Researcher: The binder covers a largely helical surface, where leucines and tyrosines lie among charged side chains, on a DUF1893 domain-containing protein from a Clostridiales bacterium.

The target sequence is: MRDLEIATERLKQSSHSLVIAKQGRILMSRQDGGIRPLFNTLSELGEDMRGSCVADKVIGKAAAALCVLGGVKGVYTPVMSRDAKGLLADNGIIHSTTLLVPGILNKDRSDLCPLEKLTADTDDYKDIYSIVKEFLGRPI

The starting binder, a nanobody, is: QVQLQESGGGLVQPGGSLRLSCAASGDISGILLMGWYRQSPGKQRELVATIDDDDFTFHVYSVKGRFTISRENAKNAWYLQMNSLKPEDTGVYYCHALLIDFSSSWGQGTQVTVSS

The two are predicted to dock like this:
């Protein structure tokens, strides 16, 4: 998949945390960490996100749900959670990872990251979207 | 299934204003994001603005400060207020809904013509 290769190579060769490619071109790249850049993509690309490929430094359940909502066709990440893999697979999204983990940990590896805990009990995409909005303290 | 109907297009002089309306019907409970898109003759359709269910908005750079997307929940209606219109804003304007099941719904379009 050419767009997935393009996004993946850009992510690997740079300090970017998010790269989105479609039709042989990079639509968006960001250096900011966390889920905020991917969340903002839904509004900033709109329908242009559909059929794109996403490369992101870490993809947990919430990030996978956002990819599903955006109509993404392919995903790469160095670190993917098992729940994320399940959501992507259930929605027919091509996915590739370097490391599959039970859940995304916080920085000091003492616990699950907050967003993994907040989304633990739901696979409903509308619920997950609302959880991410609240987590980000909308509108920033 | 969601049906969208645009209205409010027309002919206007440069510097003028129009307000586009989009009425939604059907199973609207699954709408995640509403948007306005436009298509100029001979060009690809392009995003203009989006609004989500918490009234968070995004406007593309070329219209920021001139156009405002909004909604009226009581009427299941969304609007695009277009001020300081320019000839390059000419095109067919479409309302778009992104649904929670990944599907898109489009209106039929309304023509906006900005001409001296």
């Amino acid at each position: 998949m050419r767009d997935l290769e393009i996004a993946t190579e850009r992510l690997k060769q740079s300090s970017h945390s998010l790269v989105i490619a479609k039709q042989g071109r990079i639509l968006m790249s960001r250096q900011d960490g966390g889920i905020r850049p991917l969340f903002n993509t839904l509004s900033e690309l709109g329908e242009d996100m559909r059929g794109s490929c996403v490369a992101d430094k870490v993809i947990g359940k919430a990030a996978a749900a956002l990819c599903v909502l955006g109509g993404v066709k392919g995903v790469y990440t160095p670190v993917m959670s098992r729940d994320a893999k399940g959501l992507l697979a259930d929605n027919g999204i091509i996915h590739s990872t370097t490391l599959l983990v039970p859940g995304i940990l916080n920085k000091d590896r003492s616990d699950l990251c907050p967003l993994e805990k907040l989304t633990a009990d739901t696979d409903d995409y509308k619920d997950i979207y609302s959880i991410v909005k609240e987590f980000l303290g909308r509108p920033i | 299934q969601v049906q969208l109907q645009e209205s409010g297009g027309g002919l206007v002089q440069p510097g003028g204003s129009l307000r586009l309306s989009c009425a939604a019907s059907g199973d609207i409970s699954g709408i995640l994001l509403m948007g306005w898109y436009r298509q100029s003759p001979g060009k690809q359709r392009e995003l203009v603005a989006t609004i989500d269910d918490d009234d968070f908005t995004f406007h593309v750079y070329s219209v920021k400060g001139r156009f405002t997307i909004s909604r009226e929940n009581a009427k299941n209606a969304w609007y695009l207020q277009m001020n300081s219109l320019k000839p390059e804003d000419t095109g067919v304007y479409y309302c778009h809904a992104l649904l929670i099941d990944f599907s898109s719904s489009w209106g039929q379009g309304t023509q906006v013509t900005v001409s001296s």

Modeller: All structures and effects on binding here are computed rather than measured. Numbering runs sequentially along each chain, with no antibody scheme. The binder's CDR1 loop lies near target Leu69 and Tyr129, CDR2 meets Ser43, Lys133 and Arg138, and CDR3 reaches Glu47, Arg50 and Tyr125.

Researcher: What happens with serine in place of Leu32, in CDR1?

Modeller: Computed binding goes down sharply, so the starting design remains the parent, the one we build on. Leu32 rests against target Leu69 and Tyr129, whereas the serine variant has no reliable bound arrangement. A small polar side chain probably cannot cover that hydrophobic patch.

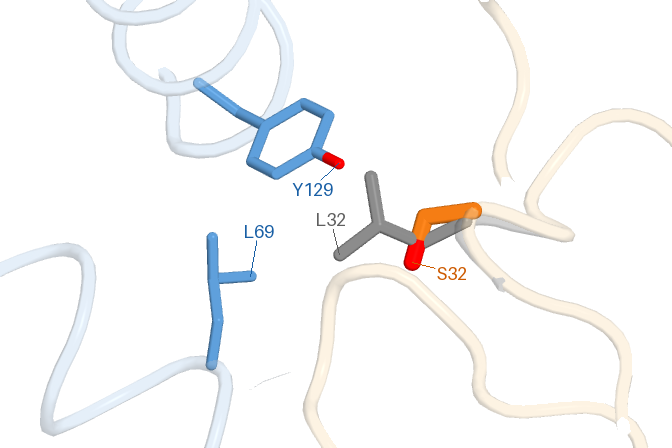
Serine in place of Leu32, overlaid on the parent's pose near target Leu69 and Tyr129, with the old side chain gray, the new one orange and target residues blue. These views use one predicted model apiece and draw its polar contacts as dashes; the text follows the consensus of the predictions, so the two can differ.

Researcher: And tyrosine in place of Leu98, in CDR3?

Modeller: That is expected to enhance affinity, and it becomes the parent. Leucine only grazes target Arg50 and Leu69. Tyrosine lies against both, as well as Leu42 and Gly70, and hydrogen bonds to the backbone of Leu69 and Gly70. Its longer reach and hydroxyl seem to suit a site that mixes nonpolar surface with exposed backbone. Elsewhere, binder Leu47 gains contact with target Leu45, while binder Ile100 leaves Tyr125.

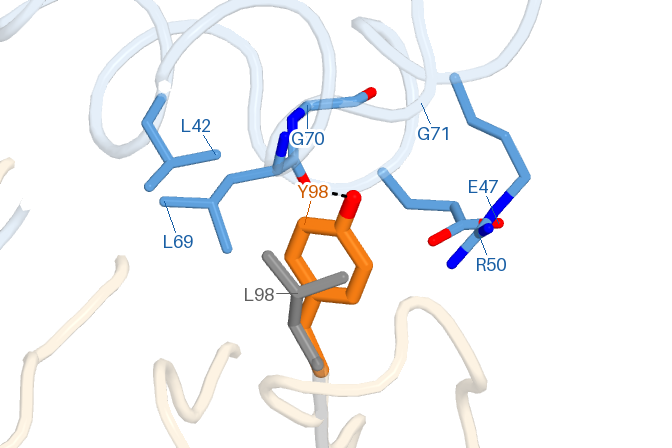
Tyrosine in place of Leu98, with target Leu42, Arg50, Leu69 and Gly70.

Researcher: What about tryptophan in place of Phe56, in CDR2?

Modeller: This variant is expected to be a weaker binder, so Phe56 stays. Phenylalanine touches target Ser43 and Arg138, while tryptophan instead meets Phe39, Lys133, Gly137 and Pro139. Binder Asp52 gains a salt bridge to Lys133, but binder Leu47 and Tyr98 lose their contacts with target Leu45 and Leu42, respectively. Accommodating the larger ring may cost hydrophobic packing elsewhere.

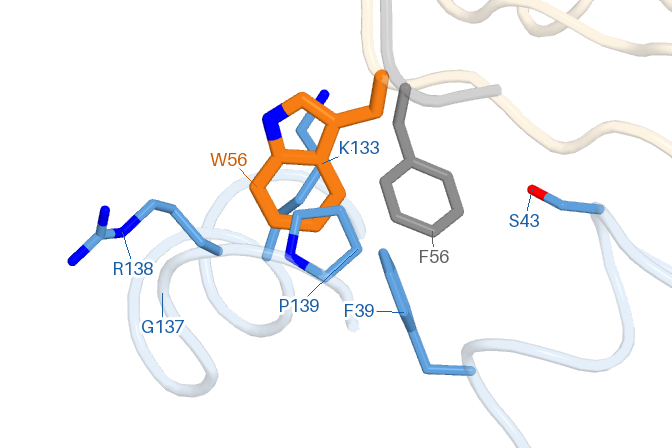
Tryptophan in place of Phe56, with target Phe39, Ser43, Lys133, Arg138 and Pro139.

Researcher: How does valine in place of Leu33, in CDR1, fare?

Modeller: It is expected to reduce affinity greatly, and the parent stands. Leu33 sits against target Leu42 and Ser43; with valine, the binder cannot be placed with confidence. Both side chains are hydrophobic, so reach or shape probably matters, valine being shorter and branched nearer the backbone.

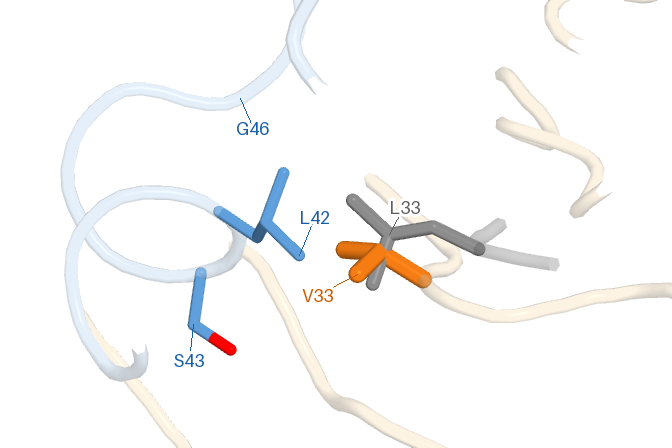
Valine in place of Leu33, with target Leu42, Ser43 and Gly46.

Researcher: Suppose we have valine in place of Phe58, in CDR2, together with leucine in place of His96, in CDR3?

Modeller: Computed binding goes down steeply, and neither change is kept. In the parent, Phe58 covers target Ser43 and Glu44, and His96 both touches and hydrogen bonds to Glu47. The variant's position is uncertain. Valine offers less surface and leucine's side chain cannot hydrogen bond, but their effects cannot be separated.

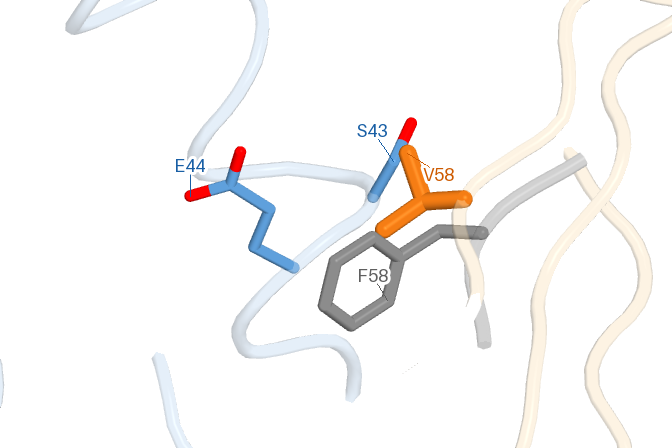
Valine in place of Phe58, with target Ser43 and Glu44.

Researcher: What about glycine in place of Phe102, in CDR3?

Modeller: The variant is expected to be a much stronger binder and becomes the parent. The ring's contacts with target Val68, Leu69 and Tyr125 disappear, while the backbone hydrogen bond to Arg50 survives. Meanwhile, binder Leu32 gains contact with target Leu69, binder Ile100 reaches Tyr129, and binder Asp101 makes a backbone hydrogen bond to Tyr125. Glycine's small size and flexibility may let its neighbours settle more closely, outweighing the lost ring.

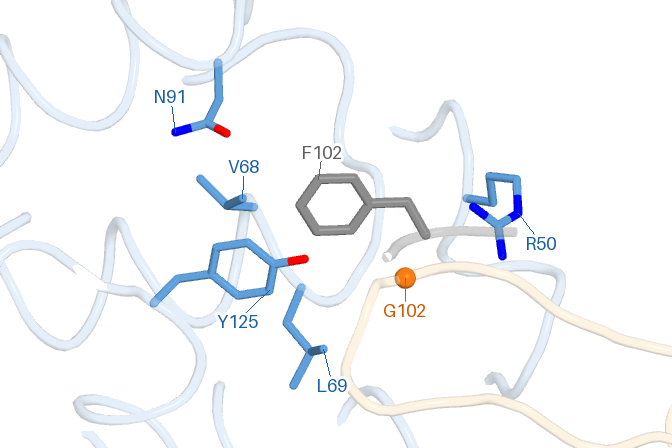
Glycine in place of Phe102, with target Arg50, Val68, Leu69 and Tyr125.

Researcher: And leucine in place of Ile100, in the same loop?

Modeller: That is expected to reduce affinity, so isoleucine stays. Ile100 touches target Leu69, Lys126 and Tyr129, of which leucine keeps only Lys126. Binder Thr50 also loses its packing against Ser43. Since leucine and isoleucine are isomers, the position of the branch probably decides the fit.

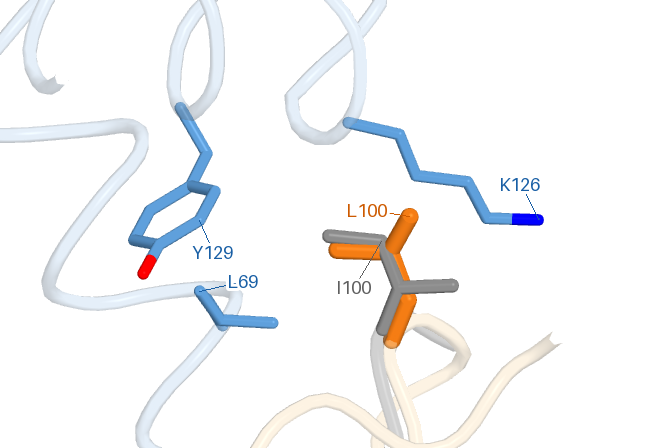
Leucine in place of Ile100, with target Leu69, Lys126 and Tyr129.

Researcher: What does tryptophan in place of Tyr98 do in CDR3?

Modeller: Computed binding goes down, and tyrosine is retained. Tryptophan keeps the contact with target Arg50 and the hydrogen bond to Leu69's backbone, and it lies against Gly46, Glu47 and Gly70. However, it gives up Leu42 and the hydrogen bond to Gly70's backbone. Tyrosine's narrower ring and terminal hydroxyl appear to match this site better.

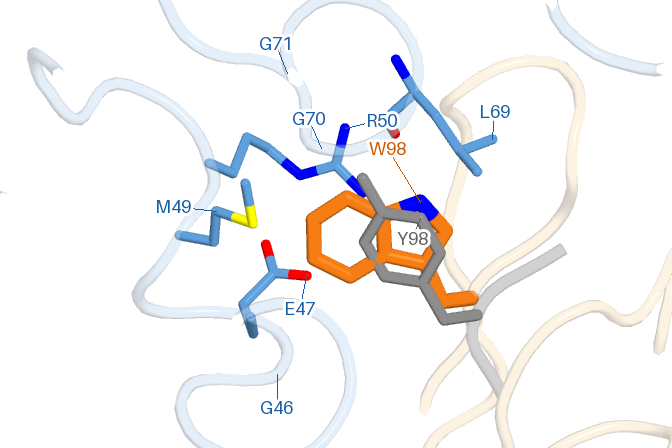
Tryptophan in place of Tyr98, with target Gly46, Glu47, Arg50, Leu69 and Gly70.

Researcher: How about aspartate in place of Leu32, in CDR1?

Modeller: This is expected to be a far weaker binder, and the parent is unchanged. Leu32 now nestles among target Leu42, Leu69 and Tyr129, while aspartate yields no dependable complex. Burying a charge there is probably costly, and, like serine, it removes hydrophobic cover.

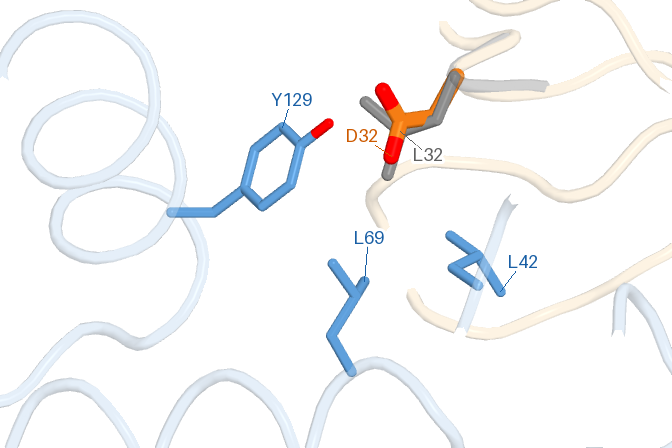
Aspartate in place of Leu32, overlaid on the parent's pose near target Leu42, Leu69 and Tyr129.

Researcher: And aspartate in place of Gly102, in CDR3?

Modeller: The change is expected to reduce affinity severely, so glycine stays. Gly102 hydrogen bonds through its backbone to target Arg50. An acid might seem a natural partner for that arginine, yet no convincing bound structure emerges. As glycine also outperforms phenylalanine, the loop may fit best with no side chain here.

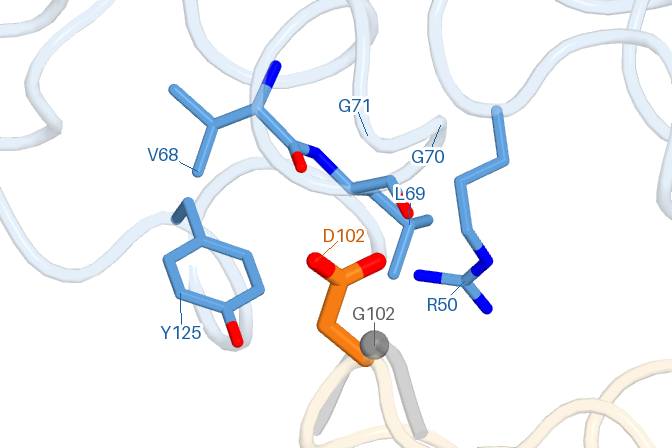
Aspartate in place of Gly102, overlaid on the parent's pose near target Arg50, Leu69 and Tyr125.

Researcher: What if lysine in place of Asp53, in CDR2, accompanies aspartate in place of Gly102?

Modeller: Computed binding again goes far down, and both changes are dropped. The parent's Asp53 forms a salt bridge with target Lys133, whereas the variant has no trustworthy placement. Lysine could repel Lys133, but aspartate at 102 is already very damaging alone, so the lysine's own effect is unknown.

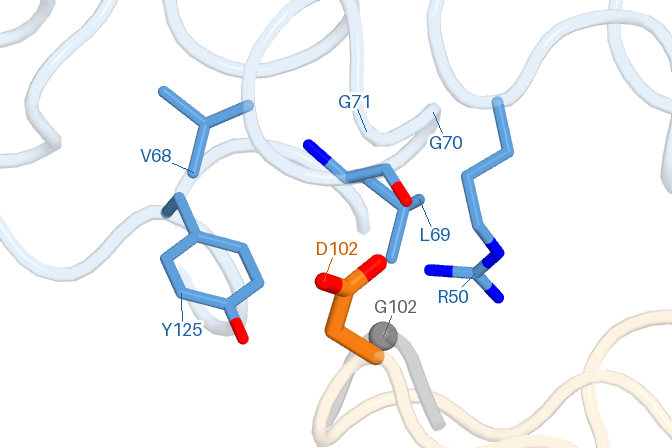
Aspartate in place of Gly102, with this variant laid onto the parent's pose near target Arg50, Val68 and Tyr125.

Researcher: And glutamate in place of Asp52, in CDR2, along with aspartate in place of Gly102?

Modeller: That pair is expected to reduce affinity greatly too, and the parent stands. Asp52 makes a salt bridge with target Arg138, and the variant's contacts cannot be assigned reliably. Glutamate preserves the charge with extra length. It does not rescue aspartate at 102, which says little about how it would do alone.

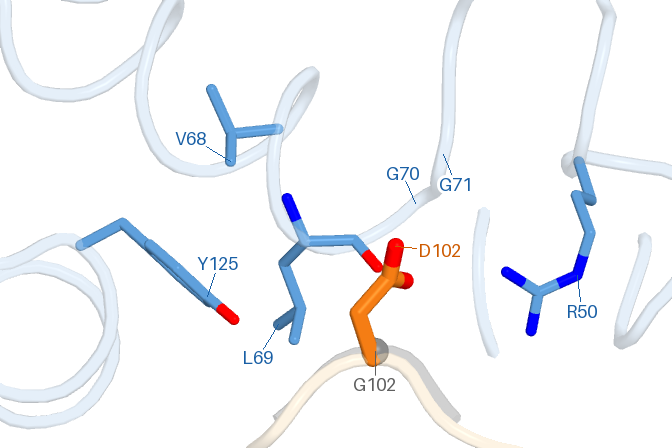
Aspartate in place of Gly102, with this variant superimposed on the parent's pose beside target Arg50, Gly70 and Tyr125.

Researcher: What comes of leucine in place of Phe58, in CDR2, with tyrosine in place of His96, in CDR3?

Modeller: The variant is expected to be a much weaker binder and is set aside. The parent's Phe58 meets target Ser43 and Glu44, and its His96 bonds to Glu47, but the variant finds no well-defined position. Leucine lacks the flat ring, and tyrosine puts its hydrogen-bonding group farther out than histidine does. Either change, or both, could be responsible.

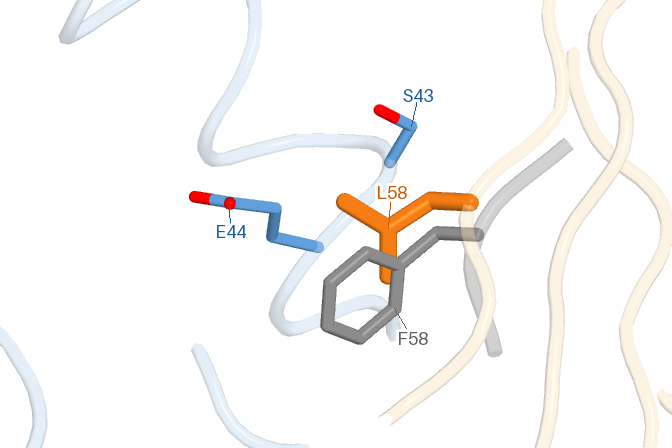
Leucine in place of Phe58, with target Ser43 and Glu44.

Researcher: How does aspartate in place of Thr50, in CDR2, do?

Modeller: Computed binding goes down a long way, so threonine remains. Thr50 touches target Ser43 and hydrogen bonds to its backbone; with aspartate, the binding mode is unresolved. A carboxylate cannot donate a hydrogen bond as threonine's hydroxyl can, and its charge may be unwelcome near target Glu44.

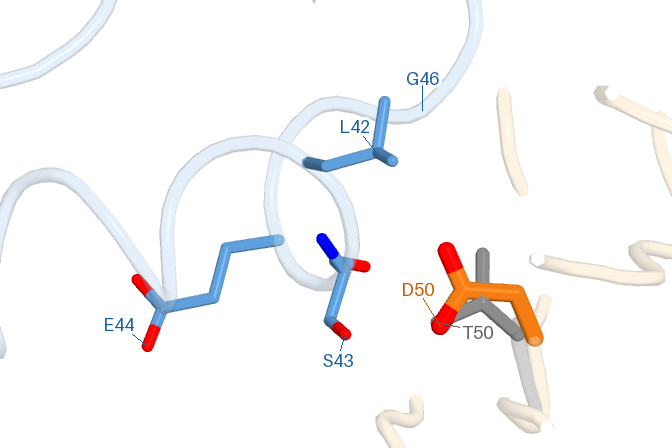
Aspartate in place of Thr50, overlaid on the parent's pose near target Leu42, Ser43 and Glu44.

Researcher: What about glutamine in place of Asp101, in CDR3?

Modeller: It is expected to reduce affinity sharply and is not kept. Asp101 makes a backbone hydrogen bond to target Tyr125, while glutamine has no lasting contact with the target. Binder Leu33 and Thr50 stop packing against Ser43, and binder Leu47 leaves Leu45. New polar links, from binder Asp52 to target Tyr129 and Lys133 and from binder Ser104 to Glu47, apparently do not compensate. The change may shift how the whole binder sits.

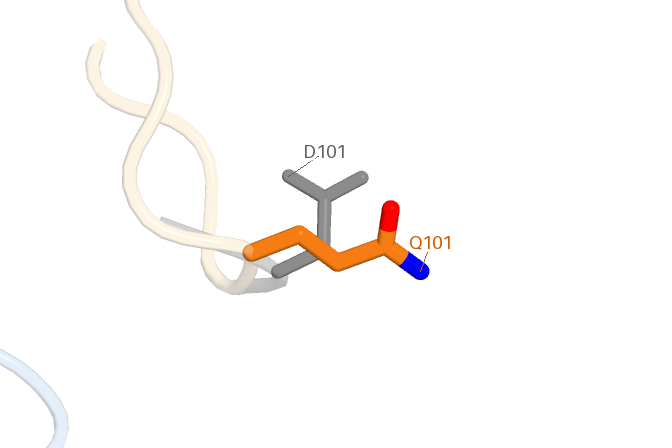
Glutamine in place of Asp101, with the parent laid onto the variant's pose and no target residue near enough to draw.

Researcher: And isoleucine in place of Leu32, in CDR1, with serine in place of Asp101?

Modeller: Computed binding goes up, making this the parent. Ile32 keeps target Leu69 and Tyr129, though not Leu42, and Ser101 preserves the backbone hydrogen bond to Tyr125. Binder Ile100 adds its own backbone bond to Tyr125, and binder Ser104 bonds to Glu47. Neither change can be credited separately, but the pair suggests that position 101 does not need a negative charge.

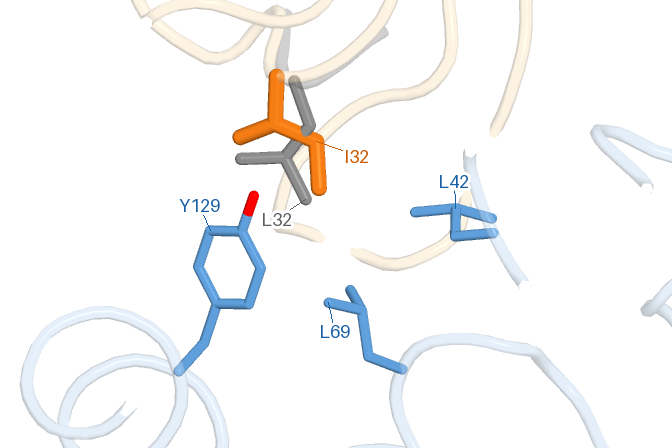
Isoleucine in place of Leu32, with target Leu42, Leu69 and Tyr129.

Researcher: What happens with arginine in place of Ser104, in CDR3?

Modeller: This is expected to be a far weaker binder, so serine stays. Serine's hydrogen bond to target Glu47 gives way to a salt bridge, and arginine lies against both Glu47 and Arg50, bringing its positive charge close to that of Arg50. Binder Leu33 and Tyr98 also lose Leu42, and binder Thr50 loses its packing against Ser43. Repulsion and bulk probably outweigh the salt bridge.

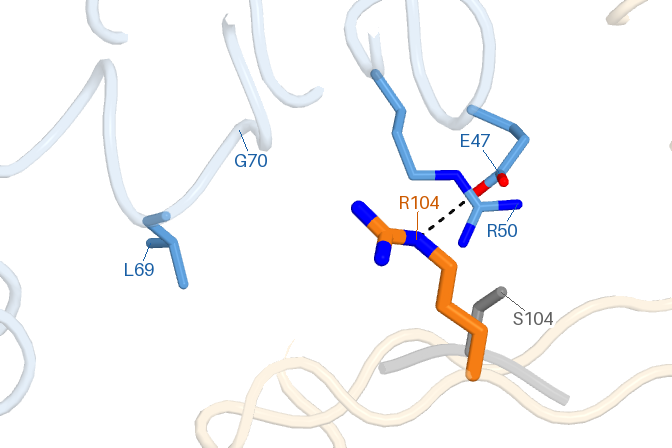
Arginine in place of Ser104, with target Glu47, Arg50, Leu69 and Gly70.

Researcher: Which design comes out best overall?

Modeller: The one carrying isoleucine in place of Leu32, tyrosine in place of Leu98, serine in place of Asp101 and glycine in place of Phe102. It is expected to be a much stronger binder than the starting design, and its interface is predicted with confidence.

Its sequence is: QVQLQESGGGLVQPGGSLRLSCAASGDISGIILMGWYRQSPGKQRELVATIDDDDFTFHVYSVKGRFTISRENAKNAWYLQMNSLKPEDTGVYYCHAYLISGSSSWGQGTQVTVSS

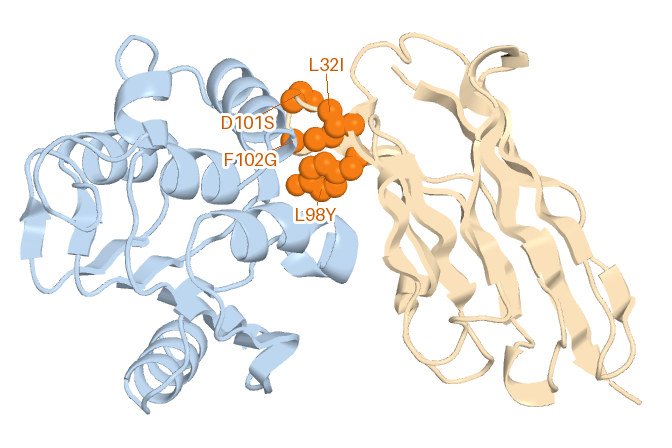
The whole final complex, with the target pale blue, the binder pale orange and side chains that differ from the start as orange spheres.

Researcher: So what does this target want from a binder?

Modeller: The predictions favor closely fitted hydrophobic side chains over target Leu42, Leu69 and Tyr129. On the binder, that means leucine or isoleucine at 32, leucine at 33 and isoleucine at 100. Tyrosine at 98 combines packing with hydrogen bonding to the target's backbone. Near target Tyr125 and Arg50, CDR3 bonds through its backbone, and it does best with glycine at 102 and, apparently, a short polar residue at 101.

Around these, the predictions favor keeping binder Thr50 and Phe56 against target Ser43, and the small Ser104 beside Glu47. Binder Phe58 and His96 also look worth keeping, although they are only ever changed together. Binder Asp53 and Asp54 pair with target Lys133, and framework Tyr37, Leu47 and Trp106 cover target Leu45 and Glu47, but no variant isolates their contributions.

The predictions argue against serine or aspartate at binder position 32, a shorter side chain at 33, aspartate at 50 or 102, tryptophan at 56 or 98, leucine at 100 and glutamine at 101. They also disfavor arginine at 104, where reaching target Glu47 brings a positive charge up against Arg50.